The starting design is a 76-residue helical minibinder that lies with its first helix against the target, a DUF1877 family protein from Porphyromonadaceae. All structures and binding effects here are inferred by computation, and none has been measured.

Target sequence: MGMIASYKMVDPDVIDRLLQLDHEDLSEELSEINKDPRYETIDIGKSWDGLHFLLTGKSAVVPMKENLLSESIVGSHLFCEDEDNDFVAYTRFEELEPLISTFKNINKRTLYKKFSPDLFSKSKIYPDIWNTKNKAELFEFLYETGYKKLLRFYRSALKHKKCIIVTIQ

Starting design: NARYNELLDQAEFYTDVARWLARKAGTPAADRRADEFAAEVSRIARRYMRGEDPDELSRELERLLARVLRRFLGLS

Backbone model:
Amino acid sequence: MGMIASYKMVDPDVIDRLLQLDHEDLSEELSEINKDPRYETIDIGKSWDGLHFLLTGKSAVVPMKENLLSESIVGSHLFCEDEDNDFVAYTRFEELEPLISTFKNINKRTLYKKFSPDLFSKSKIYPDIWNTKNKAELFEFLYETGYKKLLRFYRSALKHKKCIIVTIQ
Amino acid sequence: NARYNELLDQAEFYTDVARWLARKAGTPAADRRADEFAAEVSRIARRYMRGEDPDELSRELERLLARVLRRFLGLS
């Protein structure tokens, strides 16, 4: 199947435990966490690369270190540096407030003006659907189901003192 | 097969868009149309897993995508 970006809020001790695991144990534990209804989860589907490019001007496929807008989409720290493994990242509770402060300061009208489907297509932004003439509807989809949904989730995580696990798989 | 995977990713993305538009419309008919598209994409994916020709399945996905864009997004 295609690649979906998912976000799960967890207690801080969950992150510490996961960091002690090797690849195989990490993958199994993440699967168990994904099944656990105690941990609130959302996804932004296949919109992650498009939203990342809209916010930062670069594809999420190329890492951007120390950029809070990029971190809002792909997480702040990797669990594993091995490129052959699934993408799994995290953001600690203590990192949420500055991230949210940056992420919430996005002006919708300014963002819409930056949205160029032709540029997205030339940049090969996943999943390469950007050759449509319906700019307004596609932007509203990204804005509502991606940006606003994710901002609400991050605010909830801050309120409940949670860390975030990000998976793109 | 790279072409097939690209088309499947596109179809799955547009399934998400179609469902979102259907929920905004708020009618059972719109929901059924979005679900029918999703079902067609799923059937093609299962045929791929059973070993059917990726080139044929890619052509089916292209036709399906064209139909979805016309029906749900207007192309205008």
């Amino acid at each position: 199947m295609g690649m979906i970006a998912s976000y799960k809020m967890v207690d801080p001790d969950v992150i510490d435990r996961l960091l002690q695991l090797d690849h195989e144990d990490l993958s199994e534990e993440l699967s168990e966490i994904n099944k656990d209804p105690r941990y609130e989860t959302i996804d932004i589907g296949k919109s992650w690369d498009g939203l990342h490019f809209l916010l930062t001007g670069k594809s999420a496929v190329v890492p951007m270190k120390e950029n809070l807008l990029s971190e809002s989409i792909v997480g702040s720290h990797l669990f594993c540096e091995d490129e052959d493994n699934d993408f799994v990242a995290y953001t600690r509770f203590e990192e949420l407030e500055p991230l949210i402060s940056t992420f919430k300061n996005i002006n919708k009208r300014t963002l819409y003006k930056k949205f160029s489907p032709d540029l997205f297509s030339k940049s090969k932004i996943y999943p390469d659907i950007w050759n449509t003439k319906n700019k307004a509807e596609l932007f509203e989809f990204l804005y509502e189901t991606g940006y606003k949904k994710l901002l609400r989730f991050y605010r909830s995580a801050l309120k409940h003192k949670k860390c975030i696990i990000v998976t793109i798989q | 097969n790279a072409r097939y995977n690209e088309l499947l990713d596109q179809a799955e993305f547009y399934t998400d868009v179609a469902r979102w538009l259907a929920r905004k419309a708020g009618t059972p008919a719109a929901d059924r149309r979005a679900d029918e598209f999703a079902a067609e994409v799923s059937r093609i994916a299962r045929r791929y897993m059973r070993g059917e020709d990726p080139d044929e399945l890619s052509r089916e996905l292209e036709r399906l995508l064209a139909r979805v864009l016309r029906r749900f997004l207007g192309l205008s």

On binder helix 1, Asp9 hydrogen-bonds to target Tyr126, and Glu12 forms a salt bridge with target Lys46. Gln10, Phe13 and Tyr14 meet the target loop around Ile129, while Phe13, Asp16, Val17 and Trp20 gather around Phe141 on a target helix. Each mutant edits the binder and is compared with the template, the best design so far.

What does p.Ser76Gly do at the C-terminus?

Result: Predicted binding is essentially unchanged. Neither residue keeps contact with the target, and although neighbouring Leu75 now meets target Lys133 and Asn134, the template stays.

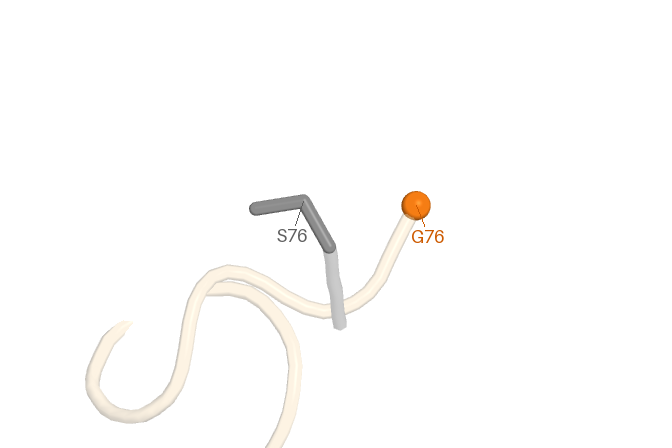
The p.Ser76Gly site, with no target residue nearby; close-ups show the old side chain gray, the new orange and target residues blue. Each close-up shows one of several predicted models, with close polar atoms joined by dashes; the description keeps to bonds found in a majority of the models.

How does p.Val41Ala in helix 2 fare?

Result: The predicted effect is positive, and this mutant becomes the template. Neither side chain touches the target, so the benefit is presumably indirect. Phe13 gains target Trp130 and Leu69 gains target Asn134 and Glu137, although Phe13 leaves target Leu138 and Gln10 and Tyr14 lose their hydrogen bonds to the target backbone.

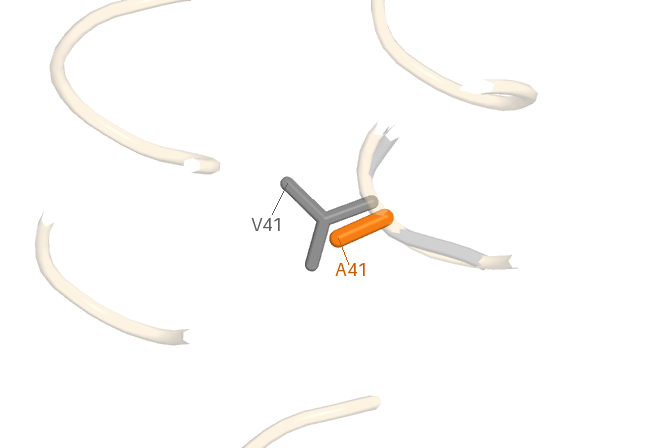
The p.Val41Ala site, with no target residue close enough to draw.

What follows from p.Phe13Gln in helix 1?

Result: This mutant is expected to be a far weaker binder. Phenylalanine nestles among target Lys46, Pro127, Ile129, Trp130 and Phe141, whereas with glutamine the binder cannot be placed reliably. A polar amide probably suits this largely hydrophobic pocket poorly.

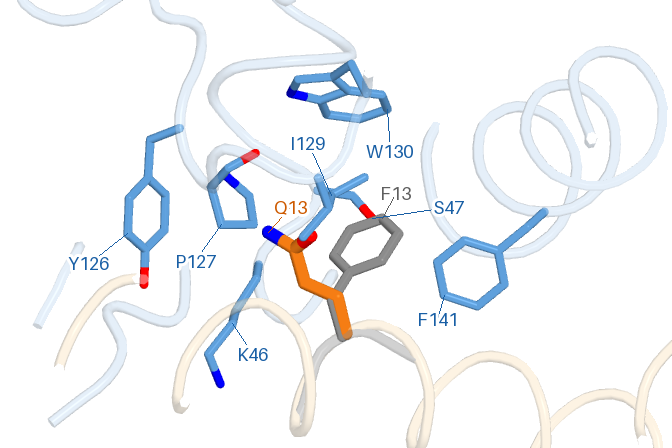
The p.Phe13Gln edit on the template's pose, amid target Pro127, Ile129, Trp130 and Phe141.

In helix 3, what does p.Glu62His do?

Result: The predicted effect is strongly negative. Glutamate rests against target Thr132 and hydrogen-bonds to it, while histidine only grazes target Ile129, Asn131 and Asn134. Gln10 and Tyr14 regain their backbone bonds, apparently without making up the loss.

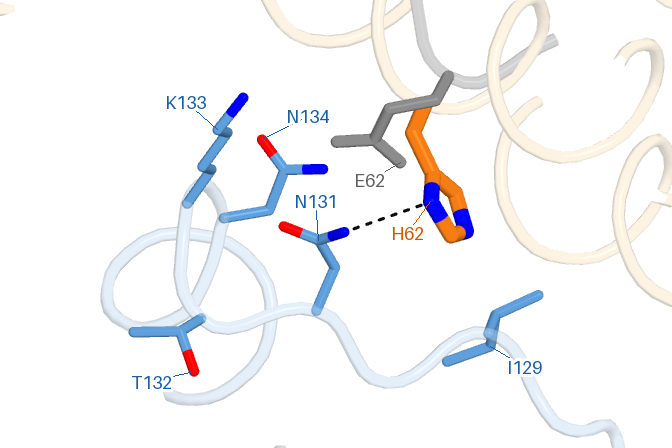
The p.Glu62His edit beside target Asn131, Thr132 and Asn134.

How does p.Gln10Arg in helix 1 compare?

Result: A weaker binder is expected. Arginine keeps glutamine's contact with target Ile129 and adds hydrogen bonds to target Asn131 and the Asp128 backbone. However, Phe13 loses target Trp130, so the extra bonds may come at the expense of hydrophobic packing.

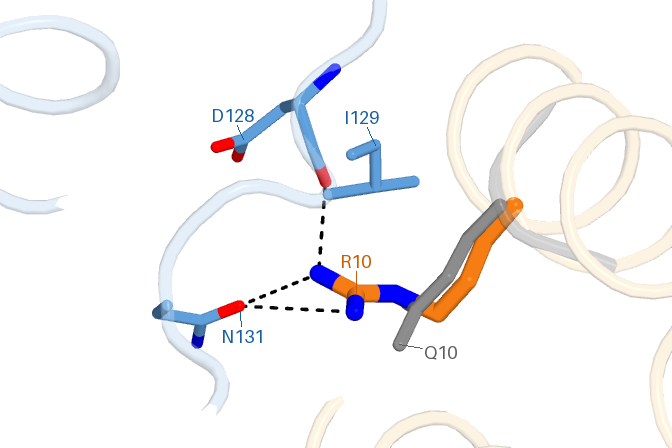
The p.Gln10Arg edit with target Asp128, Ile129 and Asn131.

What about p.Glu12Phe on the same helix?

Result: Its predicted effect is strongly negative. Glutamate lies along target Lys46 and pairs with its charge, but the uncharged ring hardly reaches it. New hydrogen bonds from Tyr14 do not appear to compensate.

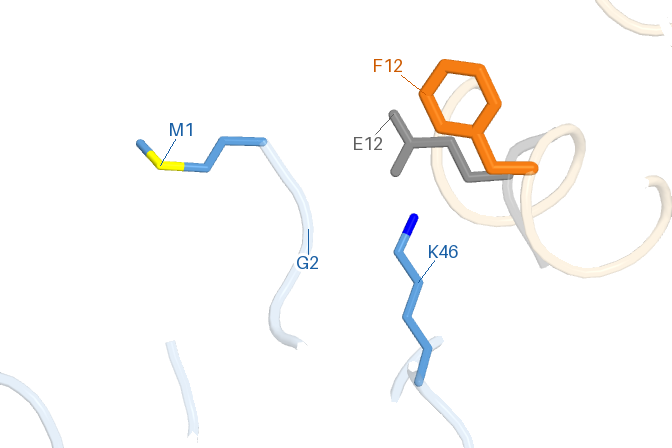
The p.Glu12Phe edit near target Met1, Gly2 and Lys46.

What happens with p.Phe13His?

Result: The mutant is expected to be a much weaker binder. No dependable bound arrangement emerges. Histidine is aromatic, but probably too small and polar to replace phenylalanine between target Ile129 and Phe141.

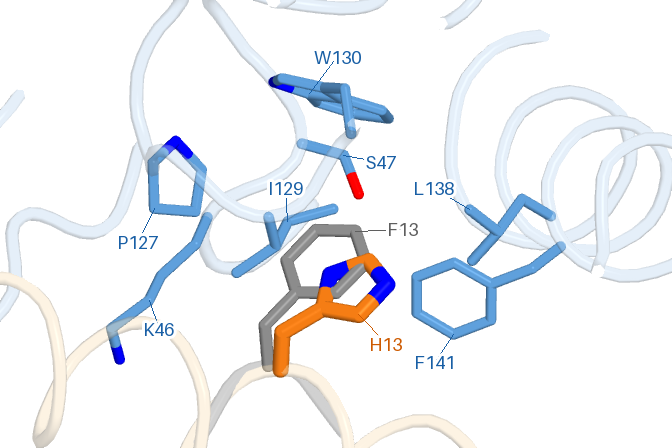
The p.Phe13His edit on the template's pose, among target Ile129, Trp130, Leu138 and Phe141.

Early in helix 1, what does p.Asp9His bring?

Result: A large negative effect is predicted. Aspartate hydrogen-bonds to target Tyr126 and sits against it and Pro127. With histidine the binder's placement is uncertain, perhaps because the bulkier ring cannot reproduce that fit.

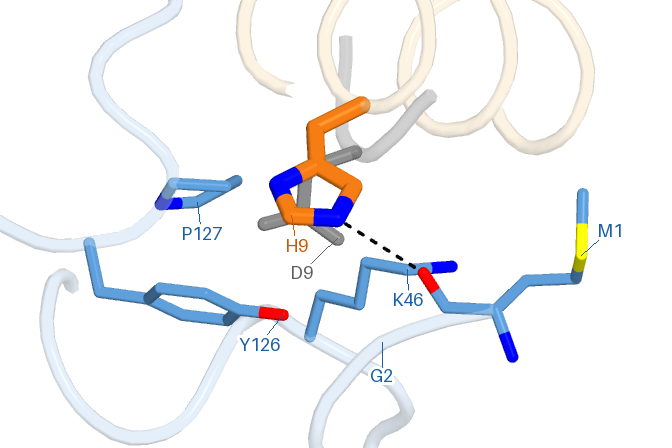
The p.Asp9His edit beside target Lys46, Tyr126 and Pro127.

How does p.Phe72Lys in the binder's tail fare?

Result: This mutant is expected to be a stronger binder and becomes the template, retaining Ala41. Neither residue holds a steady target contact, so the contacts leave the gain unexplained.

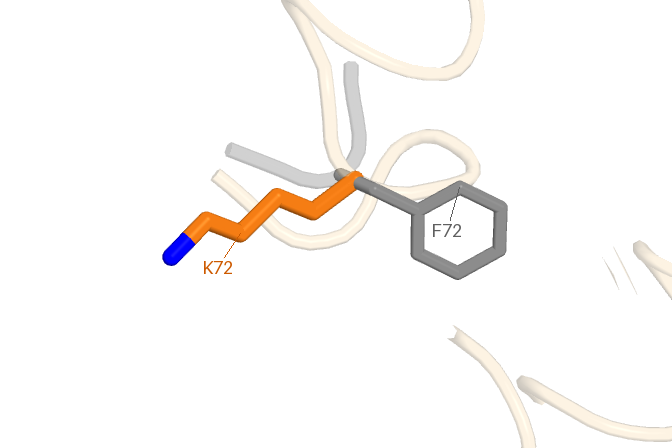
The p.Phe72Lys site, with no target residue in drawing range.

What does p.Lys24His do late in helix 1?

Result: The predicted effect is negative. Lysine only brushes target Glu144, whereas histidine hydrogen-bonds to it, but Asp9 loses target Pro127. A positive charge near this glutamate may be worth more than the added bond.

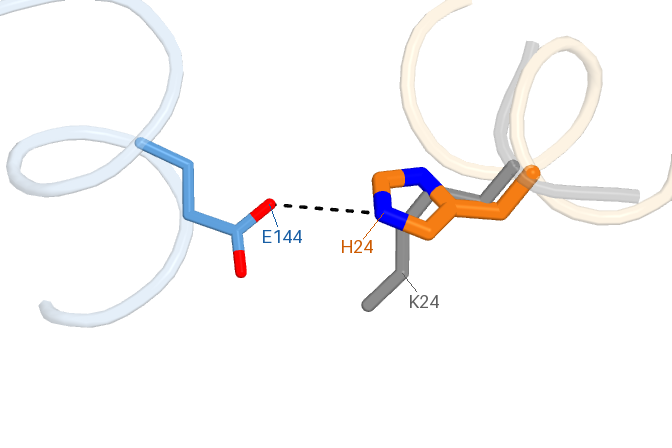
The p.Lys24His edit opposite target Glu144.

How does p.Asp9Asn compare?

Result: It is expected to give a weaker binder. Asparagine still touches target Pro127 but loses both the hydrogen bond and the packing with Tyr126. Since size hardly changes, the carboxylate itself seems to matter.

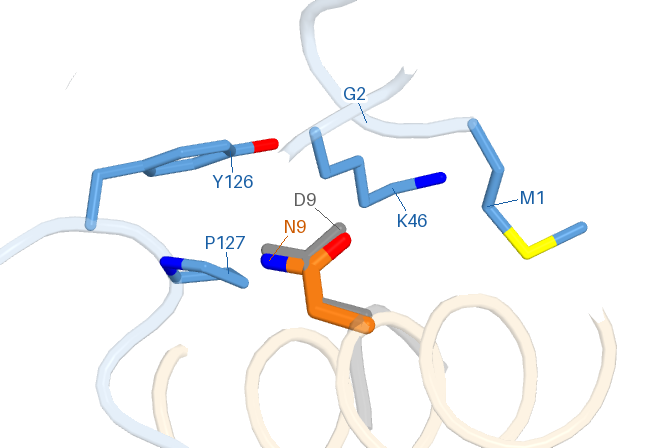
The p.Asp9Asn edit with target Lys46, Tyr126 and Pro127.

What comes of p.Phe13Thr?

Result: The predicted effect is sharply negative. The binder has no reliable position on the target, and short, polar threonine probably cannot span the pocket from target Pro127 to Phe141 as phenylalanine does.

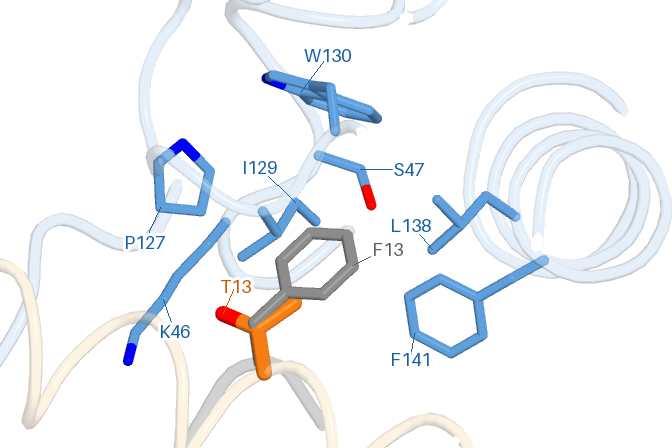
The p.Phe13Thr edit among target Pro127, Ile129, Trp130 and Phe141.

One position along, what does p.Tyr14Val do?

Result: A far stronger binder is expected, and Val14 joins Ala41 and Lys72 in the template. Tyrosine leans on target Ile129, which valine merely skims. Gln10 now hydrogen-bonds to the target backbone at Pro127 and Asp128, Phe13 trades target Lys46 for Leu138, and Asp9 leaves target Pro127. The smaller side chain may let the helix settle better against the loop.

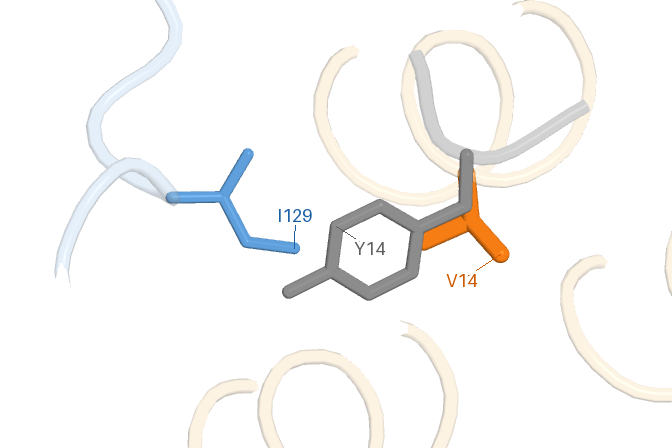
The p.Tyr14Val edit next to target Ile129.

What does p.Val14Trp do at that same position?

Result: The predicted effect is strongly negative. Valine's light touch on target Ile129 gives way to no lasting contact. Gln10 loses its bond to target Pro127, Glu12 its bond to the target Gly2 backbone, and Phe13 its contact with target Trp130. Bulk here plausibly unseats the neighbours.

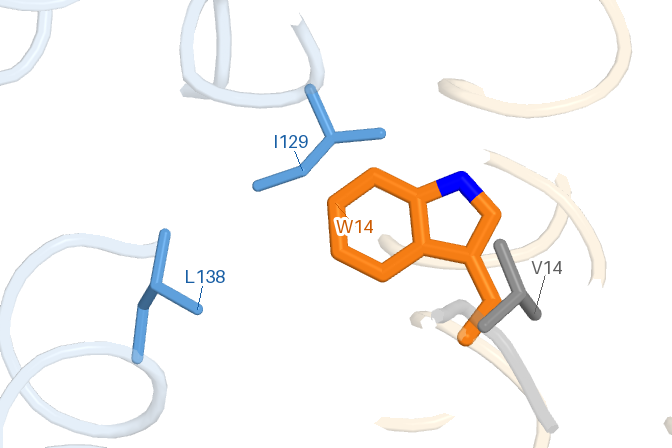
The p.Val14Trp edit near target Ile129 and Leu138.

How does p.Glu12Ser fare?

Result: The predicted effect is roughly neutral, so Glu12 stays. Serine gives up the salt bridge to target Lys46 and the bond to target Gly2, yet still lies against that lysine and hydrogen-bonds to it. Unlike phenylalanine, a small polar partner seems sufficient.

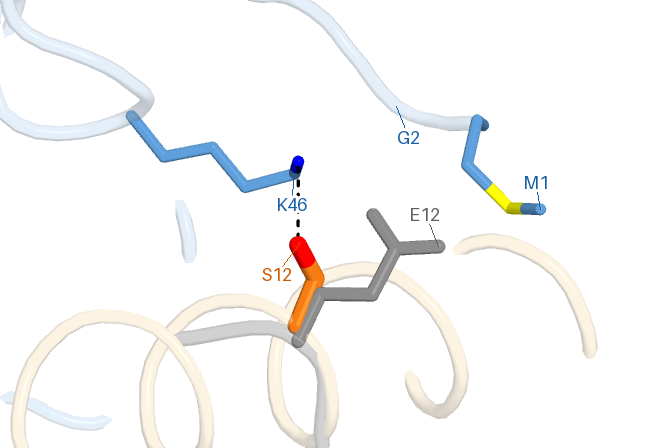
The p.Glu12Ser edit with target Met1, Gly2 and Lys46.

What follows from p.Leu65Arg in helix 3?

Result: This mutant is expected to be a much weaker binder. Both side chains only graze target Ile129. Asp9 gains a bond to target Gly2, but Trp20 and Lys24 lose their polar links to target Glu144, and Leu69 leaves target Leu138. A long, charged residue may disturb how the helices sit together.

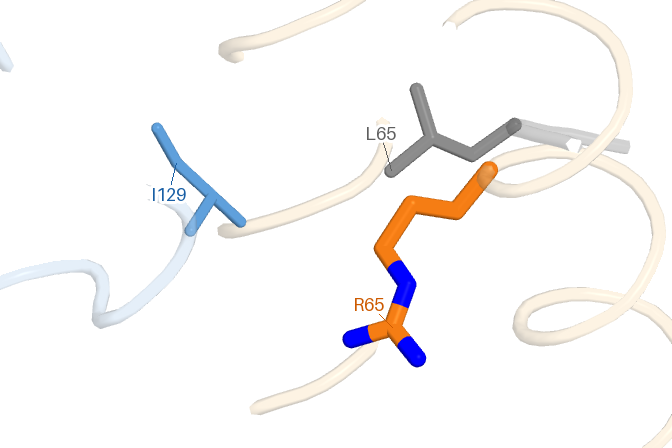
The p.Leu65Arg edit by target Ile129, with the template overlaid on the mutant's pose.

What does p.Lys72Arg do in the tail?

Result: Binding is expected to stay about the same, and Lys72 remains. Lysine's marginal contact with target Glu137 disappears with arginine, suggesting that it contributes little.

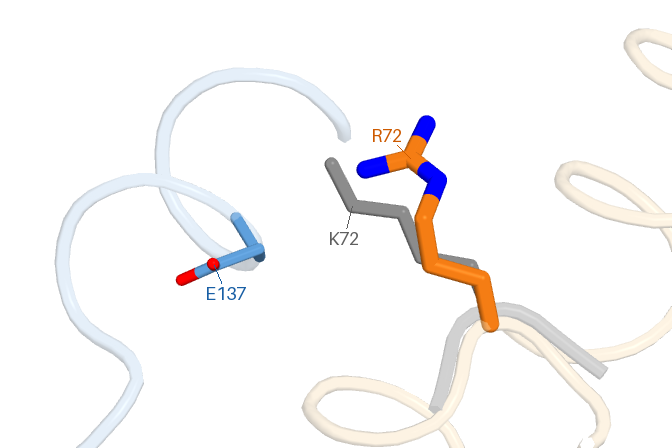
The p.Lys72Arg edit near target Glu137.

The best design overall combines p.Tyr14Val, p.Val41Ala and p.Phe72Lys. Its interface is confidently modelled, and it is expected to be a far stronger binder than the starting design.

Final design: NARYNELLDQAEFVTDVARWLARKAGTPAADRRADEFAAEASRIARRYMRGEDPDELSRELERLLARVLRRKLGLS

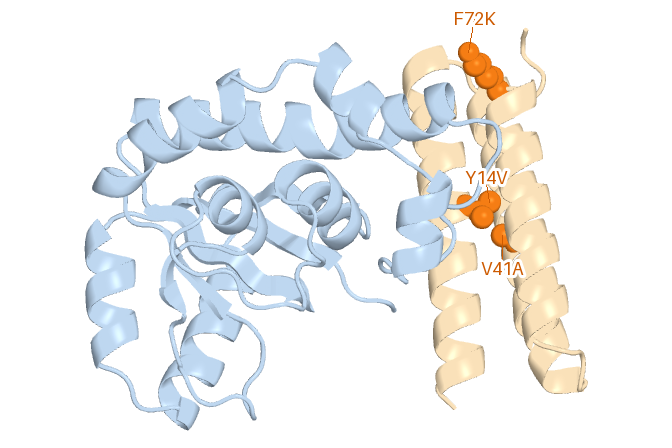
The final complex, with the target pale blue, the binder pale orange and the changed side chains as orange spheres.

The predictions favor a binder whose first helix carries the interface, with Phe13 set among target Pro127, Ile129, Trp130, Leu138 and Phe141. Around it they favor aspartate at 9 for target Tyr126, glutamine at 10 for the target loop's backbone, glutamate or serine at 12 for target Lys46, compact valine at 14, and lysine at 24 for target Glu144. Asp16, Val17 and Trp20 cover target Phe141, and Leu69 adds packing from helix 3, though no mutant tests these four.

Elsewhere on the binder, the predictions prefer alanine at 41, glutamate at 62, leucine at 65 and a basic residue at 72. They argue against polar replacements at 13, large rings at 12 or 14, histidine at 9, 24 or 62, and arginine at 10 or 65, even where an edit adds hydrogen bonds.